The antibody covered a largely helical surface of a helix-turn-helix DNA binding domain protein from Micrococcaceae. Arginines and a lysine gave this surface a positively charged stretch, alongside threonines, leucines, a histidine and a patch formed by a tryptophan and a proline.

Target sequence: MRRMSNVQTTSIASYQGLPLSARQTAVRRAITKLGAACNQQIADHLGVPVNQVTGRVFELREAGAVIESHKGLWKPTGRTVIYWKIAPAPVATASPAGPA

Starting antibody Fv: VH: EVQLVQSGAEVKKPGSSVKVSCKASGGSFSNLPISWVRQAPGQGLEWMGAIVPITDTTNYAQKFQGRVTITADESTSTAYMELSSLRSEDTAVYYCARESPRLKGADYWGQGTLVTVSS VL: NFMLTQPHSVSESPGKTVTISCTRSSGSIISLLVQWYQQRPGSAPTTVIYEGGRRPSGVPDRFSGSIDSSSNSASLTISGLKTEDEADYYCQSLDEDIIDDIFGGGTKLTVL

Predicted starting complex, target first:
Amino acid sequence: MRRMSNVQTTSIASYQGLPLSARQTAVRRAITKLGAACNQQIADHLGVPVNQVTGRVFELREAGAVIESHKGLWKPTGRTVIYWKIAPAPVATASPAGPA
Amino acid sequence: EVQLVQSGAEVKKPGSSVKVSCKASGGSFSNLPISWVRQAPGQGLEWMGAIVPITDTTNYAQKFQGRVTITADESTSTAYMELSSLRSEDTAVYYCARESPRLKGADYWGQGTLVTVSS
Amino acid sequence: NFMLTQPHSVSESPGKTVTISCTRSSGSIISLLVQWYQQRPGSAPTTVIYEGGRRPSGVPDRFSGSIDSSSNSASLTISGLKTEDEADYYCQSLDEDIIDDIFGGGTKLTVL
Repeated sequence: MRRMSNVQTTSIASYQGLPLSARQTAVRRAITKLGAACNQQIADHLGVPVNQVTGRVFELREAGAVIESHKGLWKPTGRTVIYWKIAPAPVATASPAGPA
Repeated sequence: EVQLVQSGAEVKKPGSSVKVSCKASGGSFSNLPISWVRQAPGQGLEWMGAIVPITDTTNYAQKFQGRVTITADESTSTAYMELSSLRSEDTAVYYCARESPRLKGADYWGQGTLVTVSS
Repeated sequence: NFMLTQPHSVSESPGKTVTISCTRSSGSIISLLVQWYQQRPGSAPTTVIYEGGRRPSGVPDRFSGSIDSSSNSASLTISGLKTEDEADYYCQSLDEDIIDDIFGGGTKLTVL
């Protein structure tokens, strides 16, 4: 099993090569389409309970596919929550990859 | 069932602006991206931009940056697209589209709004 | 940004199979982000394939989608062609960096 490294060493290429479950794929796509999104926003978008999202977000973070964007209010509750985004393209040291 | 109903056709003069509405019914509005896509006569589909209403997050295609403004009103479940400084080449059918929920999804498209720009 | 290139037109006889290509100009094509739309004359587009190969409810299974990583392209395949399949077909993919929906130029399918 490959040990999960930090984002800068397991960049876009590692992420794009990982097999994702159908649930992980749905969550990733939701974040992609929403831009920065919190767990409840993702859950509402997918029509599932938030507890089905939190584990998928954790897994996508461990895979280097998703990172924290910011903290902010979630309007329906007024609570401060973490907003997630798709990890940006890696910063190459010699020759940057094309847009991903 | 989700429906997107757009405002009626418009005839505009060059240099003016147009604002097209897109009212959603039969589903969640605030959490779903609403996109605007246009199609000039005999031409292909051209994405203009999108909004995520609940976060008021907008993204615009580079071609339209500075001329397009997309807004949403959650209380009426209505999105709007305003295109300014109209030219004859802006004559097109303007569509709104909303992405369906994942794992079952087709996009839902409005019926289209013809905007004609002529002197 | 990338472009999606489609053939301008394709034609085939009823009952046969056609494949419409969609080649991404830079960066890797990502199945998850690819959609195909059918547009009949005078109508709004409708989705026939999403996530590179899934069909919305109501789309016949003779419509299929695939990815070819070696050519960096997506393909829409329509088997058992019917005259009602005559339409314009657009591929579309999200550019994750700028959150833009990029459309291909469209392909006119003629069923002879």

All structures and binding effects described here were predicted by computation, and none was measured. Residues are numbered sequentially along each chain.

At the start, heavy-chain Glu99 formed salt bridges with target Arg29 and Lys33, light-chain Glu96 with target Arg28, and light-chain Asp101 with target Lys33. Heavy-chain Val52 and Ile54 supplied nonpolar contacts. Each step was built on, and compared with, the best design so far, called the reference.

## Step 1: Swaps in three loops

Changing heavy-chain threonine 55 to leucine, light-chain leucine 32 to isoleucine and light-chain arginine 54 to tryptophan looked, in prediction, like a large setback. Light-chain Leu32 had rested on target Thr25, heavy-chain Thr55 had grazed target Gln41 and Tyr83, and light-chain Arg54 had lacked a stable contact. The variant could not be placed reliably, so no single swap could be blamed.

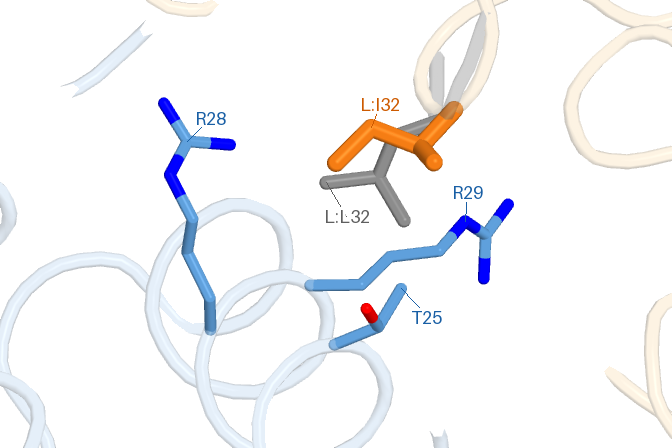
Light-chain leucine 32 to isoleucine is overlaid on the earlier pose near target Thr25, Arg28 and Arg29, with the old side chain gray, the new orange and the target blue. In every panel, a dashed line is a polar contact in that particular model; some don't hold up in repeat predictions, and the text doesn't count them.

## Step 2: Two tyrosines and a glycine

Heavy-chain leucine 32 to tyrosine, proline 33 to glycine and arginine 102 to tyrosine: predicted binding deteriorated sharply. Heavy-chain Pro33 had packed against target Lys33 and His45, while the other two had touched the target only lightly. No dependable pose emerged. Glycine may have cost both packing and loop rigidity, although its effect was not isolated.

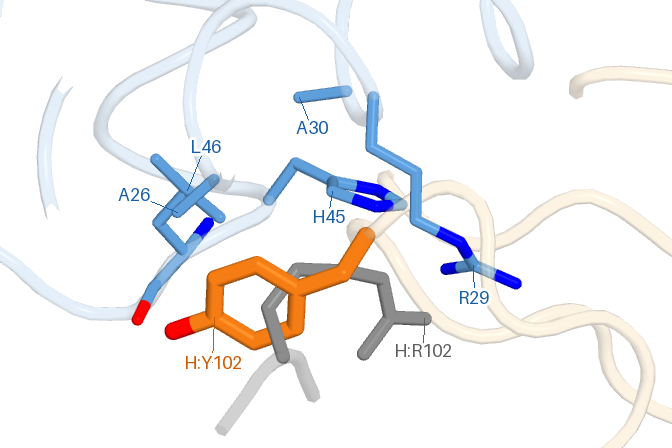
Heavy-chain arginine 102 to tyrosine is overlaid on the earlier pose near target Ala26, His45 and Leu46.

## Step 3: Light-chain position 33

With light-chain leucine 33 changed to phenylalanine, the computed interaction was essentially unaffected. Leucine had made no lasting contact, whereas the ring lay against target Arg29. Aromatic faces suit arginine, but this added contact brought no clear benefit, and the swap was not kept.

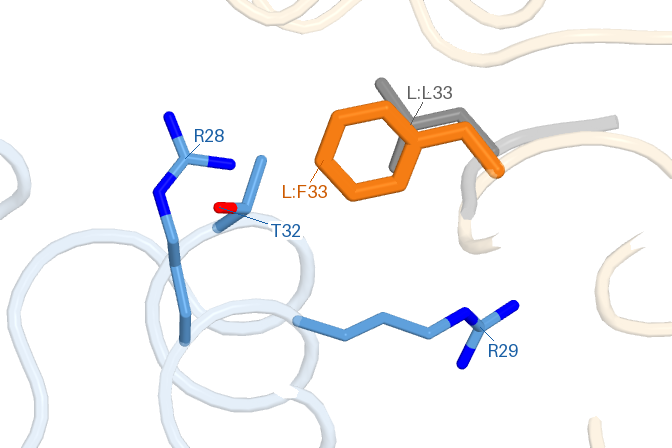
Light-chain leucine 33 to phenylalanine is shown with target Arg28, Arg29 and Thr32.

## Step 4: Size and charge

The mutant combining heavy-chain leucine 32 to tyrosine, heavy-chain isoleucine 54 to glutamate and light-chain aspartate 101 to tryptophan looked far weaker in prediction. Heavy-chain Ile54 had covered target Trp74 and Pro76, and light-chain Asp101 had paired with target Lys33. The new pose was uncertain. Putting charge on a nonpolar patch and removing a salt bridge were both plausible costs.

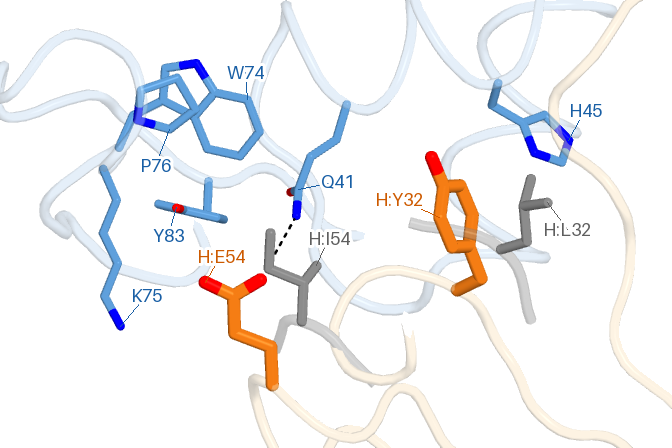
Heavy-chain isoleucine 54 to glutamate and leucine 32 to tyrosine are shown with target His45, Trp74 and Pro76.

## Step 5: Changing side-chain lengths

Heavy-chain alanine 106 to glycine, light-chain glycine 52 to leucine and light-chain glutamate 96 to aspartate: modelled binding declined. Only the glutamate had held a steady contact, its salt bridge to target Arg28. Aspartate, one carbon shorter, may have reached less well, but three swaps and an unresolved pose left the cause open.

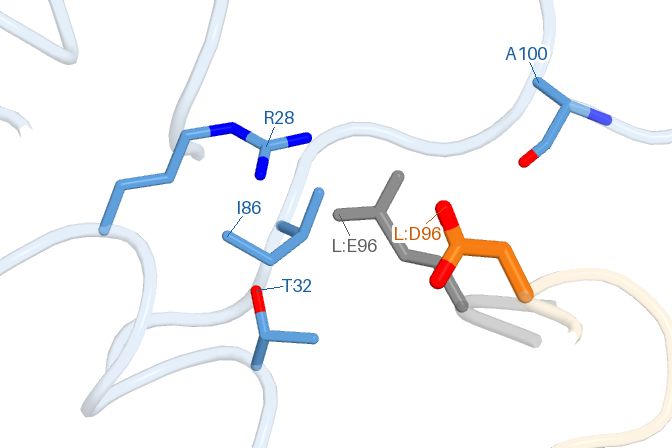
Light-chain glutamate 96 to aspartate is overlaid on the earlier pose near target Arg28 and Thr32.

## Step 6: Heavy-chain position 32

With heavy-chain leucine 32 changed to histidine, the predicted interaction was favored. Leucine had only brushed target His45; histidine packed against it, and the pose shifted. A flat, polar ring probably matched the target's own ring better than a branched hydrocarbon did. This variant became the reference.

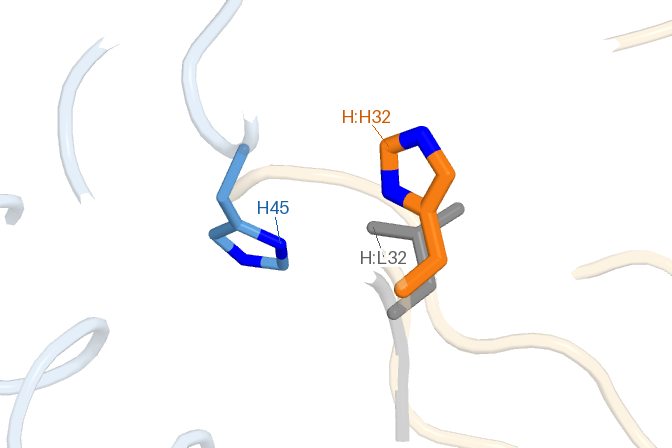
Heavy-chain leucine 32 to histidine is shown with target His45.

## Step 7: Heavy-chain position 100

The heavy-chain serine 100 to glycine mutant looked like a move backward in predicted binding. Serine, in the third heavy-chain loop, had skimmed target Arg29 and His45, and glycine retained only the latter touch. The pose moved, and heavy-chain His32 lost its packing against target His45. Extra flexibility in one loop may therefore have unsettled another.

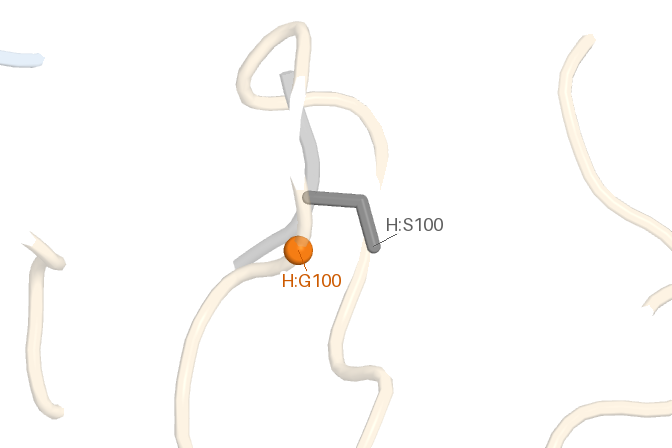
Heavy-chain serine 100 to glycine is shown with no target residue near enough to draw.

## Step 8: Heavy-chain position 99

Heavy-chain glutamate 99 to tryptophan: computed binding fell far below the reference. Glutamate had both pressed against target Lys33 and formed a salt bridge with it. No reliable placement was found for the variant, plausibly because a bulky, neutral ring could neither balance that charge nor fit the same space.

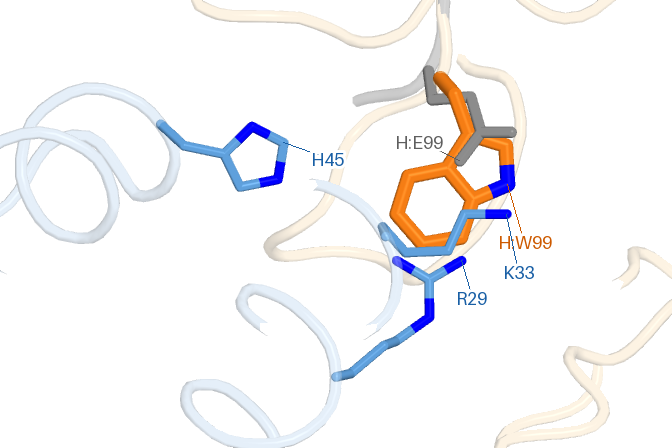
Heavy-chain glutamate 99 to tryptophan is overlaid on the earlier pose near target Arg29, Lys33 and His45.

## Step 9: Light-chain position 99

With light-chain isoleucine 99 changed to tryptophan, the modelled interaction was strongly disfavored. Isoleucine had made no consistent target contact and the variant had no trustworthy pose, so contacts did not explain the loss. Crowding around the third light-chain loop was one possibility.

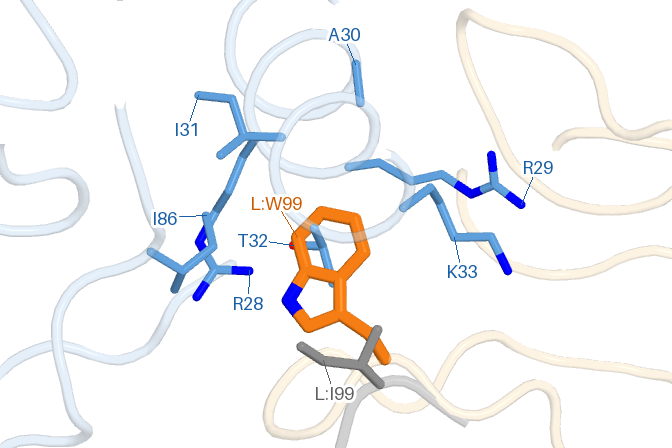
Light-chain isoleucine 99 to tryptophan is overlaid on the earlier pose near target Arg28, Thr32 and Lys33.

## Step 10: Light-chain position 33 revisited

The light-chain leucine 33 to phenylalanine mutant now looked like a predicted improvement. Where leucine had lacked a steady partner, the ring met target Arg29 and Thr32. The pose shifted, and heavy-chain Ile54 gained contact with target Gln41. Only heavy-chain His32 distinguished this variant from that of step 3, suggesting that the ring's value depended on how the antibody was seated. The swap was carried forward.

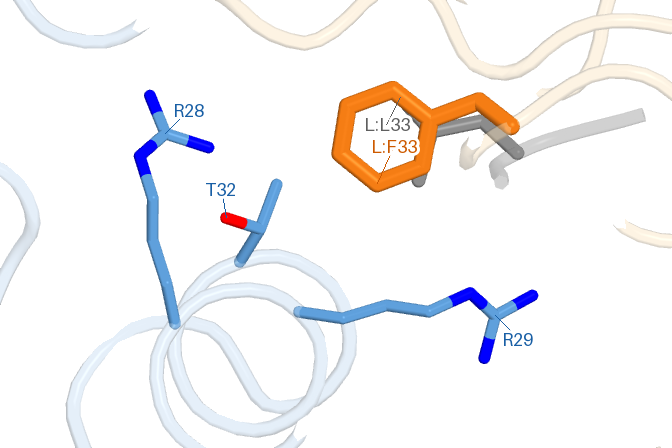
Light-chain leucine 33 to phenylalanine is shown beside target Arg28, Arg29 and Thr32.

## Step 11: Two serines and a valine

Heavy-chain asparagine 31 to serine, light-chain glycine 27 to valine and light-chain isoleucine 99 to serine: predicted binding held steady. Heavy-chain Ser31 preserved the contacts with target Asp44 and His45, and light-chain Val27 stayed unengaged. Light-chain Ile99 had by now come to rest on target Thr32, and serine instead hydrogen-bonded to that residue's backbone. This may have offset packing lost elsewhere at target Ala26, Arg29 and Thr32. The reference stood.

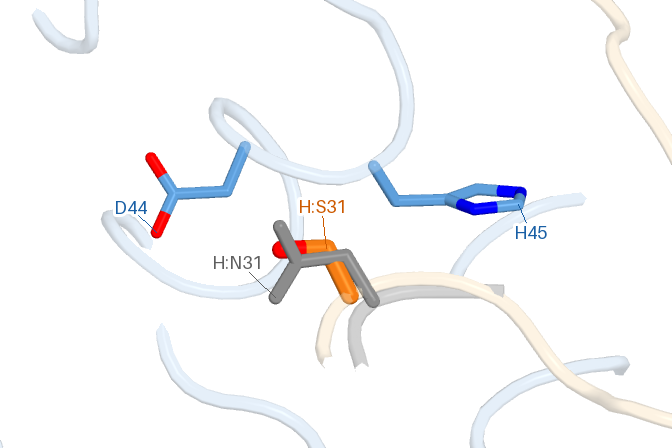
Heavy-chain asparagine 31 to serine is shown with target Asp44 and His45.

## Step 12: Light-chain position 53

With light-chain glycine 53 changed to asparagine, the expected interaction was about the same. Although the pose moved, neither residue engaged the target steadily from this spot in the second light-chain loop. The swap was not retained.

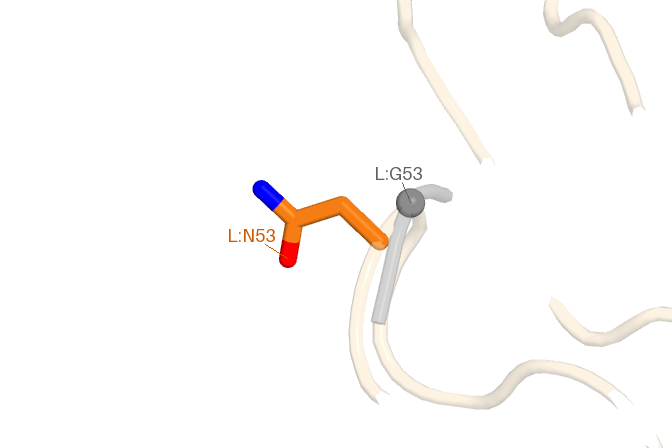
Light-chain glycine 53 to asparagine is shown with no target residue close enough to draw.

## Step 13: Heavy-chain position 32 revisited

The heavy-chain histidine 32 to isoleucine mutant looked like a major predicted setback. Isoleucine scarcely reached target His45, against which histidine had packed. In the altered pose heavy-chain Pro33 picked up target His45, but heavy-chain Ile54 and Arg102 lost target Gln41 and Ala26, respectively. As with leucine, a branched hydrocarbon seemed a poor substitute for histidine.

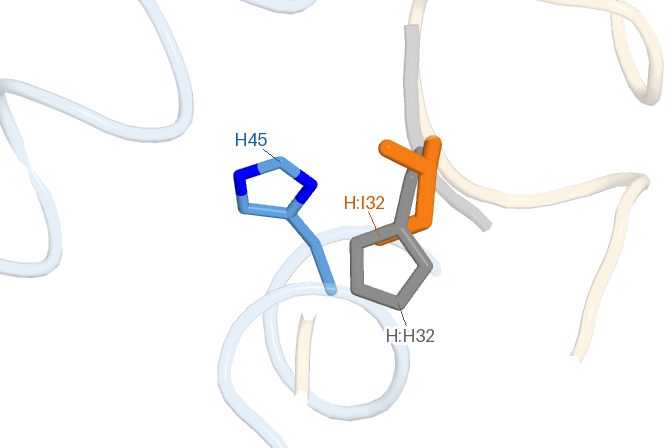
Heavy-chain histidine 32 to isoleucine is shown with target His45.

## Step 14: Heavy-chain position 99 revisited

Heavy-chain glutamate 99 to tryptophan: modelled binding again deteriorated severely. In this reference the glutamate had bridged both target Arg29 and Lys33, and the variant had no credible pose. The same result in two backgrounds supported a need for negative charge, limited bulk or both.

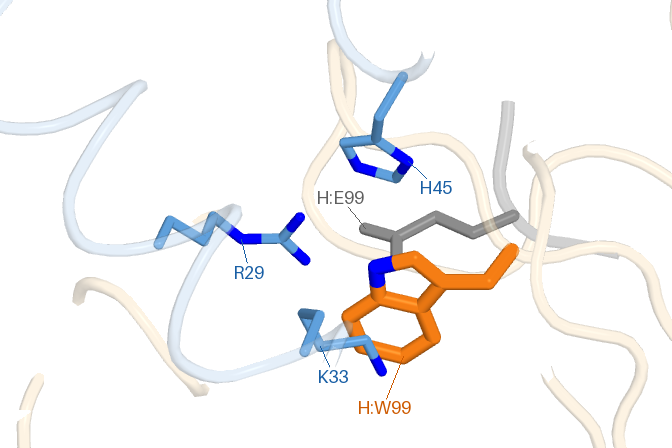
Heavy-chain glutamate 99 to tryptophan is overlaid on the earlier pose beside target Arg29, Lys33 and His45.

## Step 15: A serine and two aspartates

With light-chain serine 28 changed to arginine, aspartate 95 to tyrosine and aspartate 101 to asparagine, the computed interaction was heavily disfavored. Of these, only light-chain Asp101 had held a steady partner, target Lys33. The pose became uncertain. All three swaps made the antibody more positive, which probably suited this basic surface poorly.

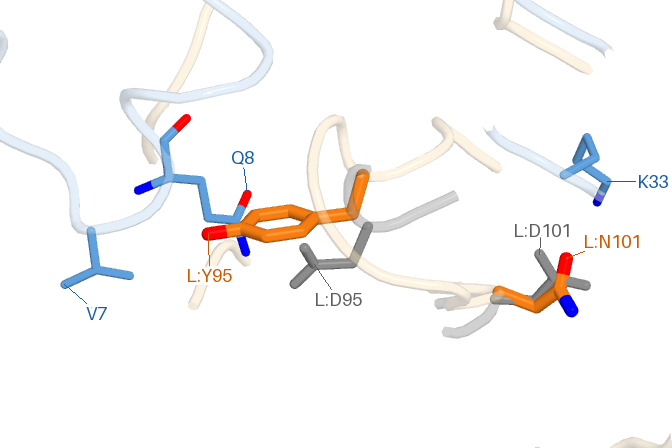
Light-chain aspartate 95 to tyrosine and aspartate 101 to asparagine are overlaid on the earlier pose near target Val7, Gln8 and Lys33.

## Step 16: Swaps on both chains

Changing heavy-chain alanine 106 to glycine, light-chain leucine 32 to asparagine and light-chain aspartate 100 to glutamate looked like an improvement in predicted binding. Light-chain Asn32 kept leucine's packing against target Arg29, but not its backbone hydrogen bond there or its contact with target Thr25. The other two positions had no steady target contact before or after.

As the pose shifted, heavy-chain Pro33 met target His45, and heavy-chain Arg102 formed a backbone-to-backbone hydrogen bond with target Leu46, while also nearing the like charge of target Arg23. Heavy-chain Asn31 lost its hydrogen bond to target His45, and heavy-chain Ile54 lost its links to target Gln41 and Lys75. The gain may have come from this overall reseating, with no single swap creditable. All three entered the reference.

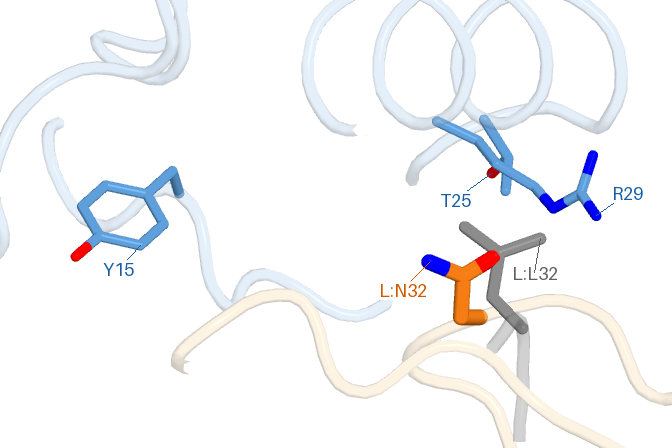
Light-chain leucine 32 to asparagine is shown with target Tyr15, Thr25 and Arg29.

## Step 17: A ring and two acids

Light-chain phenylalanine 33 to glutamine, glutamate 96 to lysine and aspartate 101 to tryptophan: predicted binding dropped steeply. The phenylalanine had by now settled over target Ala22, Thr25 and Ala26, and the acids had paired with target Arg28 and Lys33. No convincing pose remained. Lost packing, lost salt bridges and a lysine facing an arginine could each have contributed.

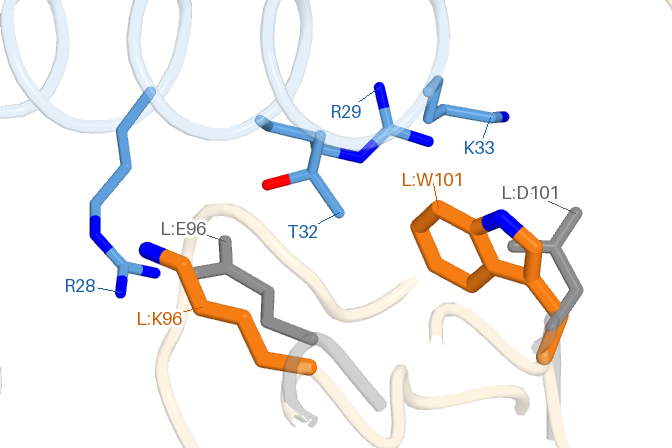
Light-chain aspartate 101 to tryptophan and glutamate 96 to lysine are overlaid on the earlier pose near target Arg28, Thr32 and Lys33.

## Step 18: Heavy-chain position 101

With heavy-chain proline 101 changed to histidine, the modelled interaction was practically unchanged. Proline had just grazed target Leu46 and Gly47, whereas histidine lay against both. The added contact may have been offset by the loss of proline's rigidity, and the swap was not kept.

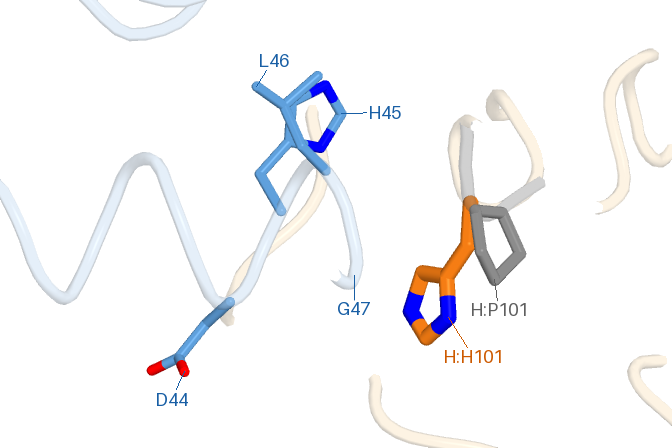
Heavy-chain proline 101 to histidine is shown with target His45, Leu46 and Gly47.

## What the predictions favored

The best design came from step 16 and was predicted to bind far better than the start. It carried heavy-chain His32 and Gly106 with light-chain Asn32, Phe33 and Glu100.

Final sequence: VH: EVQLVQSGAEVKKPGSSVKVSCKASGGSFSNHPISWVRQAPGQGLEWMGAIVPITDTTNYAQKFQGRVTITADESTSTAYMELSSLRSEDTAVYYCARESPRLKGGDYWGQGTLVTVSS VL: NFMLTQPHSVSESPGKTVTISCTRSSGSIISNFVQWYQQRPGSAPTTVIYEGGRRPSGVPDRFSGSIDSSSNSASLTISGLKTEDEADYYCQSLDEDIIEDIFGGGTKLTVL

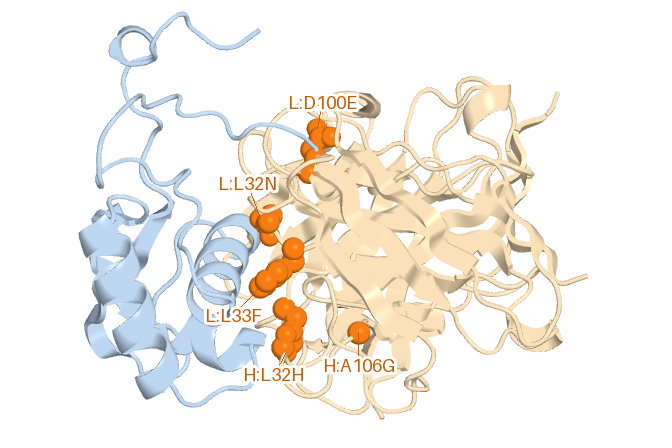
The final complex is shown with the target pale blue, the antibody pale orange and the side chains that differ from the start as orange spheres.

In this confidently modelled interface, acids faced the target's basic residues: heavy-chain Glu99 met target Arg29 and Lys33, light-chain Glu96 met target Arg28, and light-chain Asp101 met target Lys33. Only the first was tested alone. Heavy-chain framework Glu74, never varied, paired with target Lys75.

Around these charges, the predictions favored histidine at heavy-chain 32, packing and hydrogen-bonding with target His45, and in its presence phenylalanine at light-chain 33 against the target helix. Nonpolar side chains carried much of the rest: heavy-chain Pro33 and Val52 on target Leu34, heavy-chain Ile54 on target Trp74 and Pro76, and light-chain Leu94 and Ile99 on target Thr32.

The predictions disfavored tryptophan at position 99 of either chain, glycine at heavy-chain 100, branched hydrocarbons at heavy-chain 32, and combinations that removed salt-bridging acids. They favored matching the target's charge and shape over simply adding contact.